# Design review of a minibinder against a MarR family regulator

The starting design is an 86-residue minibinder that rests its third helix against the target, with support from the other two helices and a loop. The target is a DNA-binding MarR family transcriptional regulator from Xylanibacterium ulmi.

Target sequence: MTYAKDMASGTTLVQDSLASELRVSVGRFVRRLRSERGEADLPDAQFGVLTSLLRHGDQTPGALAQHERVKPPSMTRTVNALTELGMVEKVEHPTDGRLVLVRVTDTGRREVEETRRRRDAWLTGQLDGLRAKDRELLERASALLADLASG

Starting design: MTPEEKYEKLVKKFDKLMDAIKKEKKEQGVKYLKDSKLSKETIKKAKDLREELKDFEDELEELDIDDAEIYQEIEVMIYTLGKLSN

Co-folded model of the target and the binder:
């Protein structure tokens, strides 16, 4: 597959769109943030699951998949990994014994707090180097991205 | 081998390894995998697979693959293997 190589050669069959540019740039930004903080931080998928559970309480894996907009097999893998790391546990659903709920543990809660601390510290340092005008632009962009993600 | 086929192979290796680690946990009577004392063979397999996943992630980035879900799943596997093999 040669996406970038075709564009790098100066041959363009499809004009880039804002949607495509945002998808690529946001993805690269997120991966760069992980790279700059090192490998100790909780991956975004696992962080998202833990923060969803902290905000909304115990959930079935299906509800988690819907909230995080992730395919069920991927969510199952993420939840199973968190379970084996001791960050979540599975508990019986109060009204339907066929269902299980995912619950964040104390270990999971502490990992979210530490991850937030690390992410905020590094990013704040980067933002301090920006002009006030550029920080204001990012504030507006952040609000728009939050709205788009909530849909 | 296509990136999709290579991904599926790596996922299968990860699932098999997690099952093996689960058996070691059960034999030791601990609640969580992170509390298990894994055999040297299992630790080596975890470290080797983690490196394969990192190499594959680099390959996907070189190809400008923009499927966010694949990257997220790879990162989950890399992180989990790192925690379990330390």
């Amino acid at each position: 597959m040669t996406y970038a190589k075709d564009m790098a050669s100066g041959t363009t069959l499809v004009q880039d769109s804002l949607a495509s540019e945002l998808r690529v740039s946001v993805g690269r930004f997120v991966r760069r943030l992980r790279s700059e903080r090192g490998e100790a931080d909780l991956p975004d998928a696992q962080f998202g699951v833990l923060t969803s559970l902290l905000r909304h309480g115990d959930q079935t894996p299906g509800a988690l998949a819907q909230h995080e907009r992730v395919k069920p097999p991927s969510m199952t893998r993420t939840v199973n990994a968190l379970t084996e790391l001791g960050m979540v546990e599975k508990v019986e659903h109060p009204t339907d014994g066929r269902l299980v709920l995912v619950r964040v543990t104390d270990t999971g809660r502490r990992e979210v707090e530490e991850t937030r601390r690390r992410r905020d510290a590094w990013l704040t340092g980067q933002l301090d180097g920006l002009r006030a005008k550029d920080r204001e632009l990012l504030e507006r962009a952040s609000a728009l991205l939050a709205d788009l993600a909530s849909g | 081998m296509t990136p999709e086929e290579k991904y599926e192979k790596l996922v299968k290796k990860f699932d098999k390894l997690m099952d093996a680690i689960k058996k070691e946990k059960k034999e030791q009577g601990v609640k969580y995998l992170k509390d298990s004392k894994l055999s040297k063979e299992t630790i080596k397999k975890a470290k080797d697979l983690r490196e394969e996943l990192k190499d594959f992630e680099d390959e996907l980035e070189e190809l400008d693959i923009d499927d966010a879900e694949i990257y997220q799943e790879i990162e989950v596997m890399i992180y989990t293997l790192g925690k379990l093999s330390n």

Along binder helix 3, Glu73 meets target Ser74 and Arg77, Val76 rests against target Gln46, and Thr80 touches target Ala81 and Leu85. Binder Tyr79 reaches from the target's Asp41–Pro43 loop to its Leu85 and Met87. From helix 1, binder Asp15 and Lys25 form salt bridges with target Arg77 and Glu84, respectively.

Every structure and outcome here is a computed view of the interface, not a laboratory measurement. Each variant is an edit to the parent sequence, meaning the best binder design so far, and is compared with it.

1. Predicted binding after D66K is on par with that of the parent sequence. Neither aspartate nor lysine holds a steady target contact from this binder loop position, which may be why reversing the charge matters so little. Binder Asp66 stays.

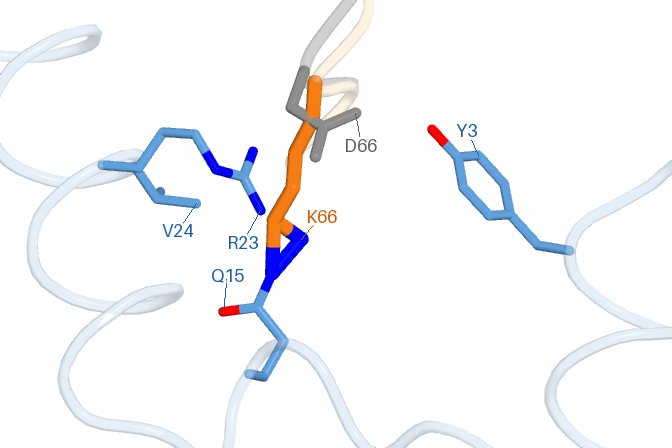
D66K with target Tyr3, Gln15, Arg23 and Val24, showing the old side chain in gray, the new one in orange and target residues in blue. Only one of the repeated predictions is pictured each time, with dashes for its possible hydrogen bonds; only those that persist from model to model count as bonds in the text.

2. After K25R, the binder is predicted to bind tighter. Arginine keeps the salt bridge from helix 1 to target Glu84, and its broad guanidinium group may suit that carboxylate better. Elsewhere, binder Glu69 gains a salt bridge to target Lys71, and binder Thr80 a hydrogen bond to target Gln46. The binder also gives up Leu33's backbone hydrogen bond, Lys34's contact and Glu75's salt bridge, so the benefit may reflect a wider adjustment. K25R is carried forward.

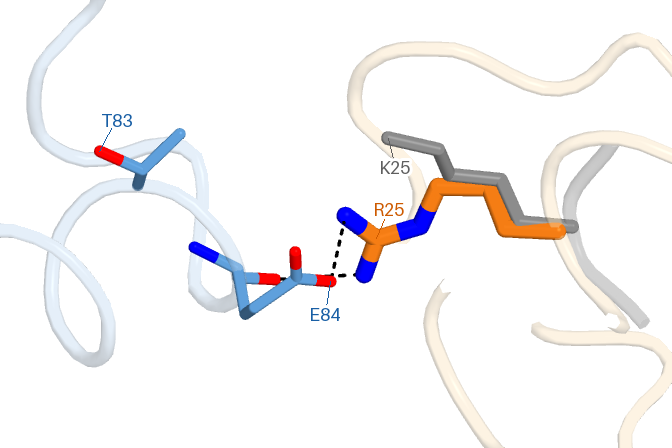
K25R beside target Thr83 and Glu84.

3. For the Y79W variant, modelled binding deteriorates. On helix 3, tryptophan keeps tyrosine's packing partners, adds target Gln46 and Met87, and trades a hydrogen bond to target Glu111 for one to the backbone of target Asp41. However, binder Thr80 loses its hold on target Gln46 and Leu85, suggesting that the larger ring fits at its neighbor's expense. Binder Tyr79 stays.

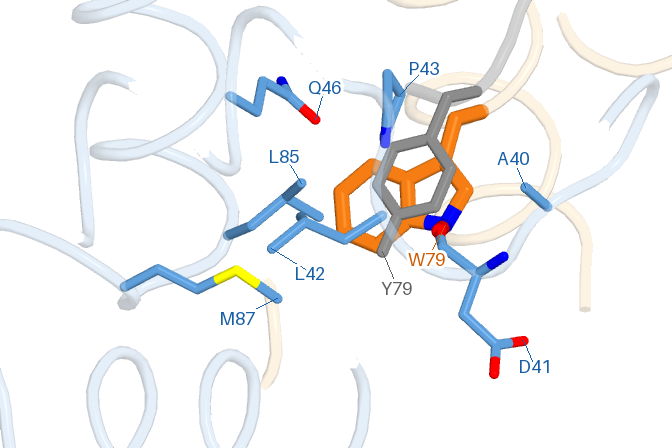
Y79W among target Asp41, Leu42, Pro43, Gln46, Leu85 and Met87.

4. The D66Q variant's predicted binding parallels that of the parent sequence. Binder Asp66 now forms a salt bridge with target Arg23 and touches target Val24, whereas glutamine only grazes that arginine. Binder Tyr79 picks up target Ala40 and Met87, so the lost charge pair may be either minor or compensated. The edit is not kept.

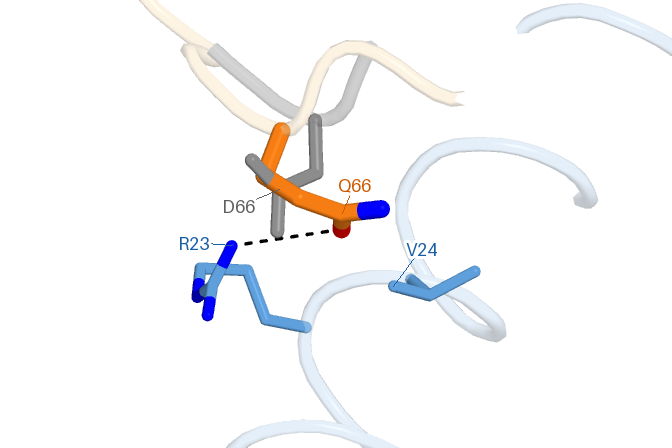
D66Q with target Arg23 and Val24.

5. The V11A variant is predicted to bind more strongly than the parent sequence. Both side chains only brush target Arg77 from helix 1, so direct contact does not explain the gain. Binder Met77 now settles against that arginine, while binder Glu69 loses its hydrogen bond to target Ser74. The smaller alanine may give nearby side chains room to rearrange. V11A joins K25R in the parent sequence.

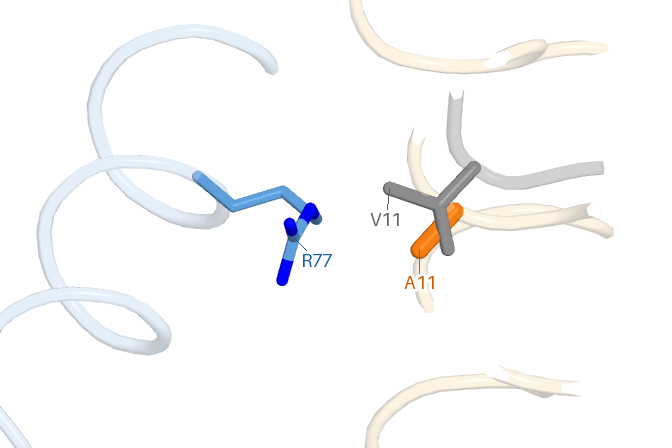
V11A with target Arg77.

6. Should this updated binder carry Y79W, its affinity is expected to fall. Tyrosine lies against the target's Ala40–Pro43 loop and Leu85, while tryptophan hydrogen-bonds to the backbone of target Glu39, Ala40 and Asp41 and extends to target Gln46 and Met87. Binder Thr80 again loses its bond to target Gln46, and binder Leu33 leaves target Leu85. The additions apparently do not repay these losses, and the edit is dropped.

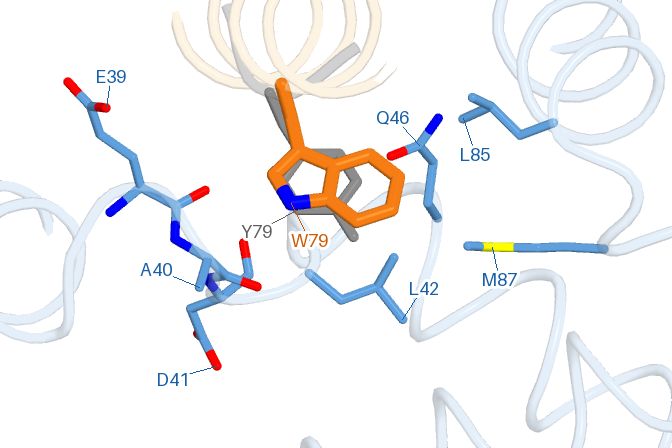
Y79W with target Glu39, Ala40, Asp41, Gln46, Leu85 and Met87.

7. Computed binding after E73K is worse than that of the parent sequence. On helix 3, a hydrogen bond to target Ser74 becomes simple packing. Binder Glu69 also loses its salt bridge and packing with target Lys71, and binder Lys54 its salt bridge with target Glu39. A positive charge plausibly sits poorly on a surface bearing target Lys71 and Arg77. The parent sequence stands.

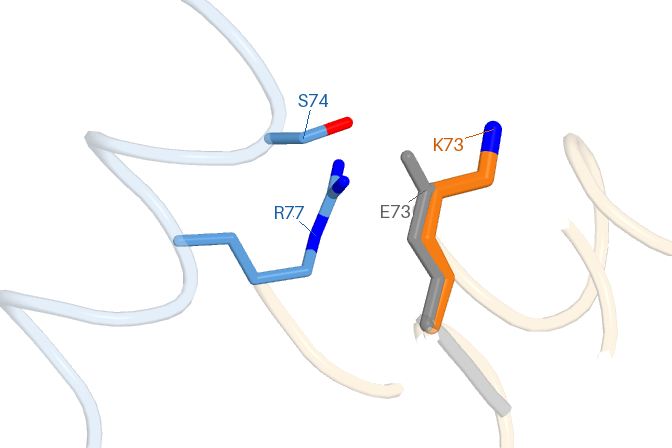
E73K beside target Ser74 and Arg77.

8. After F14Y, the binder is predicted to bind as before. Either ring lies against target Arg77 from helix 1, a common pairing of aromatic and guanidinium groups. The added hydroxyl finds no target partner, and binder Phe14 stays.

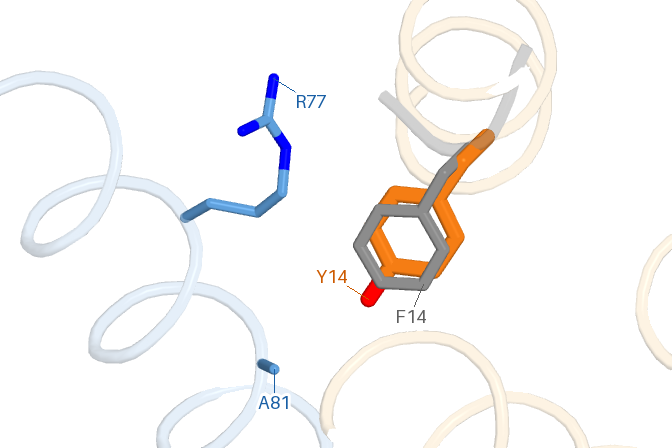
F14Y with target Arg77 and Ala81.

9. For the V76F variant, predicted binding deteriorates sharply. Valine, in the middle of helix 3, touches target Gln46, and phenylalanine also reaches target Thr78, Ala81 and Leu82. Among other shifts, binder Thr80 loses both its bond to target Gln46 and its contact with target Ala81. The ring probably wedges into a space sized for something smaller, disturbing how the helix sits. Binder Val76 stays.

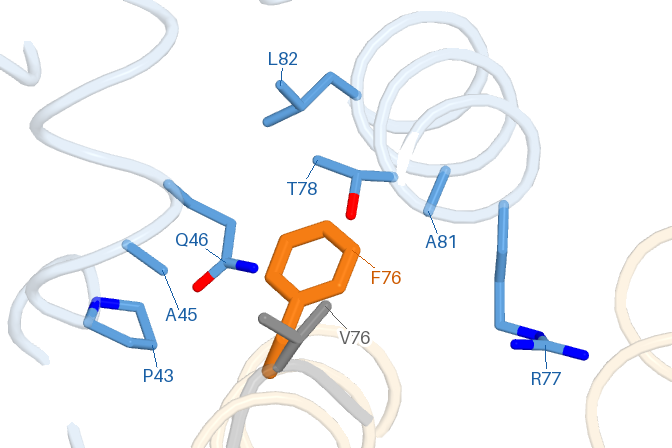
V76F among target Gln46, Thr78, Ala81 and Leu82.

10. The E57L variant's modelled binding matches that of the parent sequence. Neither side chain engages the target consistently from this helix 2 position. Binder Glu69 regains its hydrogen bond to target Ser74 without evident benefit, and the edit is not kept.

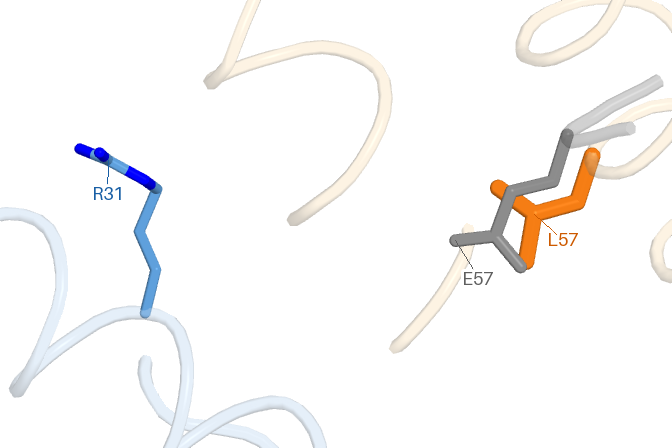
E57L with target Arg31.

11. The E57W variant is predicted to bind about as strongly as the parent sequence. Tryptophan reaches target Arg31, where glutamate has no lasting contact. That added surface may be too peripheral to matter, and binder Glu57 stays.

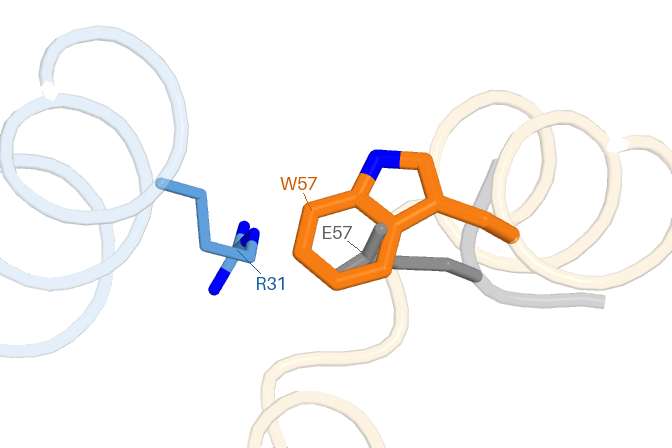
E57W with target Arg31.

12. Should the binder carry T80Y, its predicted affinity falls. Tyrosine keeps this helix 3 position against target Ala81 and Leu85 and adds target Glu84, but forfeits the hydrogen bond to target Gln46. Its hydroxyl probably lies too far from the backbone to replace threonine's. Binder Glu69 also loses its salt bridge, although binder Met18 gains contacts. The edit is dropped.

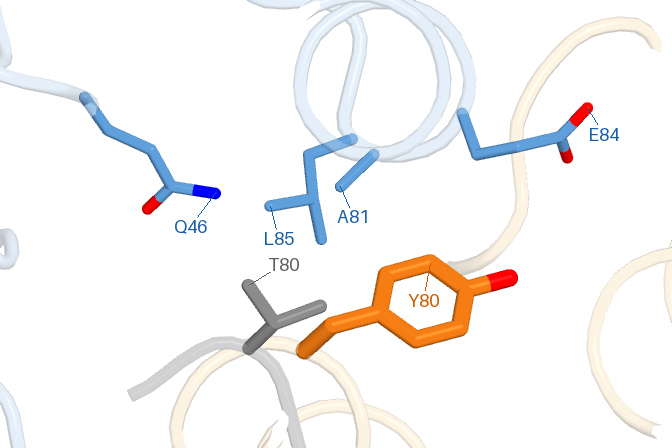
T80Y among target Gln46, Ala81, Glu84 and Leu85.

13. Predicted binding after E73M is far better than that of the parent sequence. Methionine lies against target Ser74 in place of glutamate's hydrogen bond. Lysine makes the same exchange and fares worse, so the advantage probably comes from an uncharged, hydrophobic side chain. Binder Glu69 swaps its salt bridge with target Lys71 for a bond to that residue's backbone and contact with target Val70. Binder Tyr32 gains a hydrogen bond to target Glu89, while binder Leu33 leaves target Leu85. E73M is carried forward.

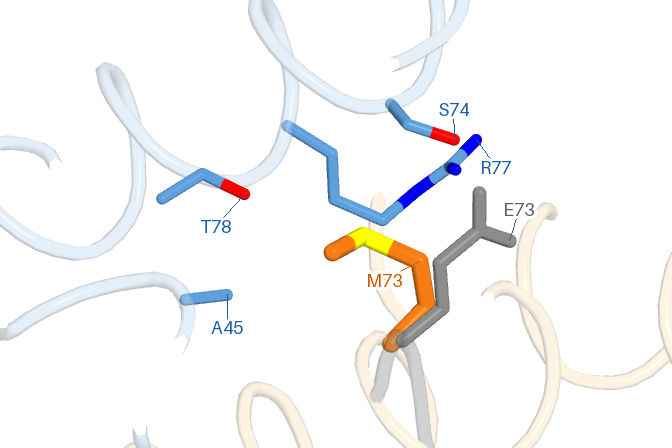
E73M with target Ala45, Ser74, Arg77 and Thr78.

14. After L33V, the binder is expected to bind as before. In the loop following helix 1, leucine only skims target Glu84, whereas valine sits against it, as binder Lys22 now does too. Nonpolar contact with this charged residue seems to add little, and binder Leu33 stays.

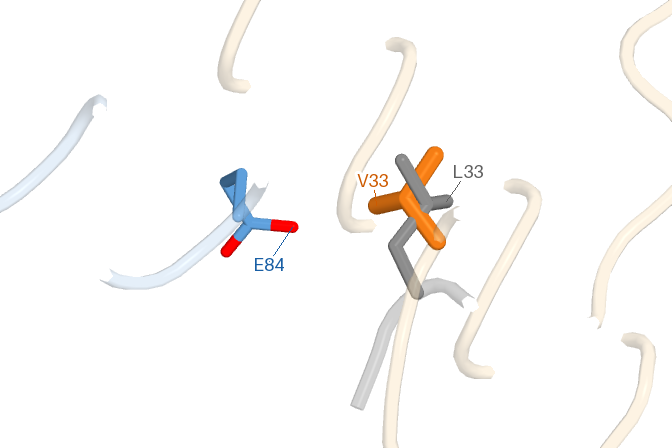
L33V beside target Glu84.

15. For the T80I variant, computed binding deteriorates. Isoleucine is branched like threonine and keeps the contacts with target Ala81 and Leu85, but has no hydroxyl for target Gln46. Binder Tyr32 also loses its bond to target Glu89, and binder Tyr79 its contact with target Ala40. Together with T80Y, this suggests that the threonine hydrogen bond matters. Binder Thr80 stays.

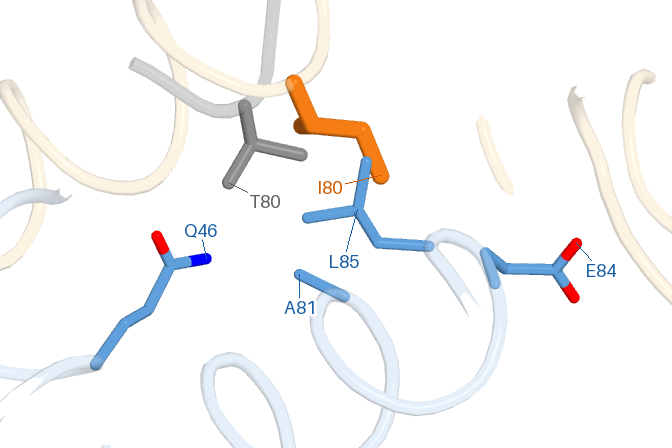
T80I among target Gln46, Ala81, Glu84 and Leu85.

16. The K54Y variant underperforms the parent sequence in predicted binding. Neither residue holds a steady target contact from helix 2. Binder Tyr32 loses its bond to target Glu89, and binder Glu75 its salt bridge to target Arg34, but the local contacts do not explain why. The edit is dropped.

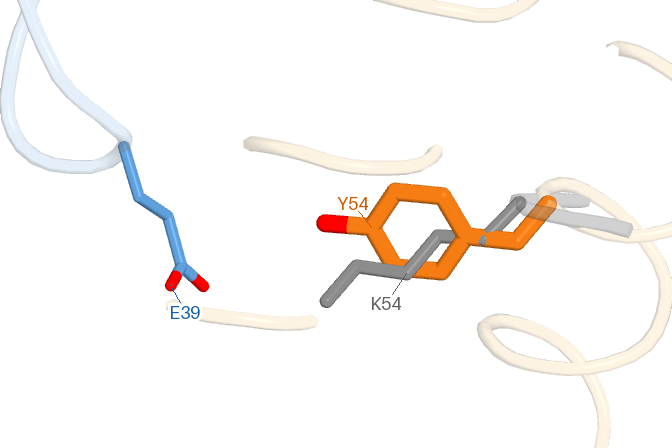
K54Y with target Glu39.

17. The Y79K variant is predicted to bind less strongly than the parent sequence. Lysine pairs with target Asp41 and still touches target Pro43, but gives up target Ala40, Leu42 and Leu85 and brings its charge near target Arg37. Binder Thr80 loses its hold on target Gln46 and Leu85. The new salt bridge seems a poor substitute for the ring's broad coverage, and binder Tyr79 stays.

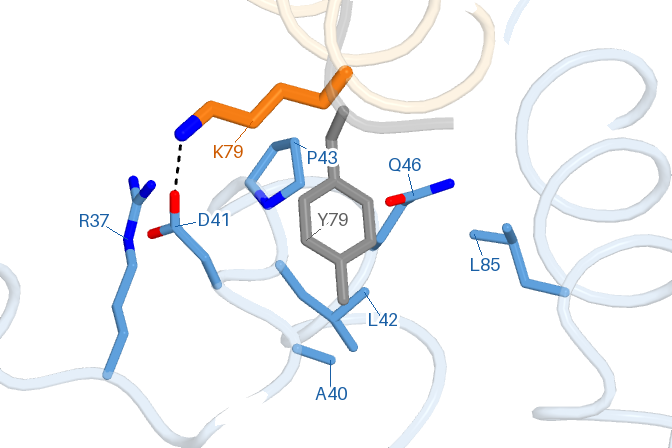
Y79K with target Arg37, Ala40, Asp41, Leu42, Pro43 and Leu85.

18. Should the binder carry V76F now that it has Met73, its affinity is expected to fall steeply. Phenylalanine extends beyond valine's partner, target Gln46, to target Pro43, Thr78, Ala81 and Leu82. Despite some gains elsewhere, binder Glu75, Met77 and Thr80 lose interactions with target Arg34, Arg77 and Ala81, respectively. Crowding beneath helix 3 is again the likely cause, and the edit is dropped.

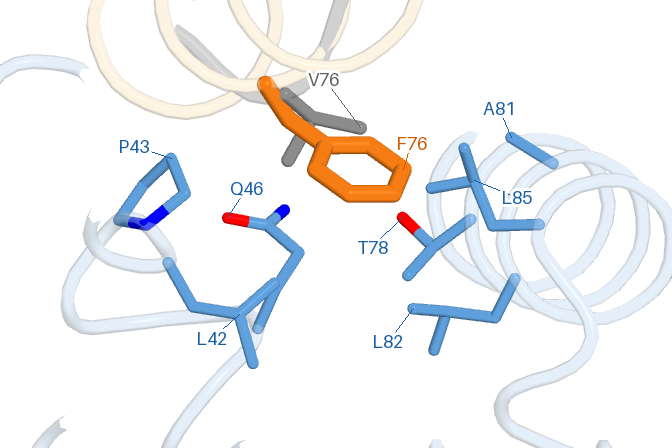
V76F among target Pro43, Gln46, Thr78, Ala81 and Leu82.

19. Modelled binding after D66T is on par with that of the parent sequence. Threonine gives up the loop's contact and salt bridge with target Arg23, and binder Tyr32 loses its bond to target Glu89. Neither interaction appears essential. The parent sequence stands.

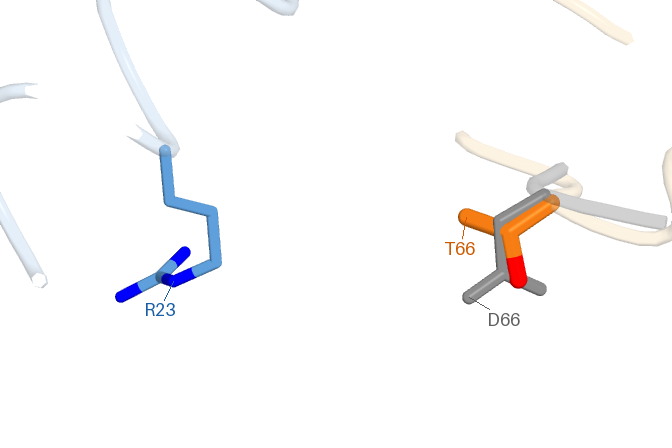
D66T with target Arg23.

The best design overall is V11A+K25R+E73M, which has a confidently modelled interface and is predicted to bind far better than the starting design.

Final design: MTPEEKYEKLAKKFDKLMDAIKKERKEQGVKYLKDSKLSKETIKKAKDLREELKDFEDELEELDIDDAEIYQMIEVMIYTLGKLSN

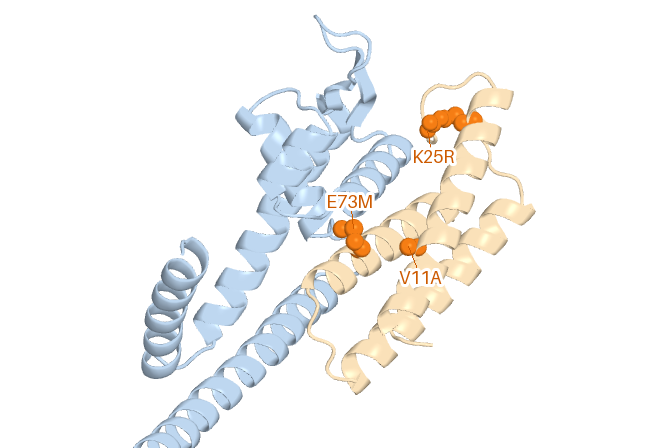
The whole final complex, with the target in pale blue, the binder in pale orange and the side chains of V11A+K25R+E73M as orange spheres.

The predictions favor an interface carried by a closely fitted helix 3. On the binder, that means uncharged methionine at 73 against target Ser74, compact valine at 76 against target Gln46, and tyrosine at 79 across the target's Ala40–Pro43 loop. At binder position 80 they favor threonine, which bonds to target Gln46 while touching target Ala81 and Leu85. Binder helix 1 supports this with arginine at 25 for target Glu84, a small alanine at 11, and phenylalanine or tyrosine at 14 against target Arg77.

Binder positions 33, 57 and 66 tolerate the edits tried but offer no predicted gain. The binder edits to avoid are phenylalanine at 76 above all, then lysine at 73, tryptophan or lysine at 79, tyrosine or isoleucine at 80 and, for unclear reasons, tyrosine at 54. Larger rings on helix 3 touch more of this target, yet the predictions favor side chains that leave their neighbors' contacts in place.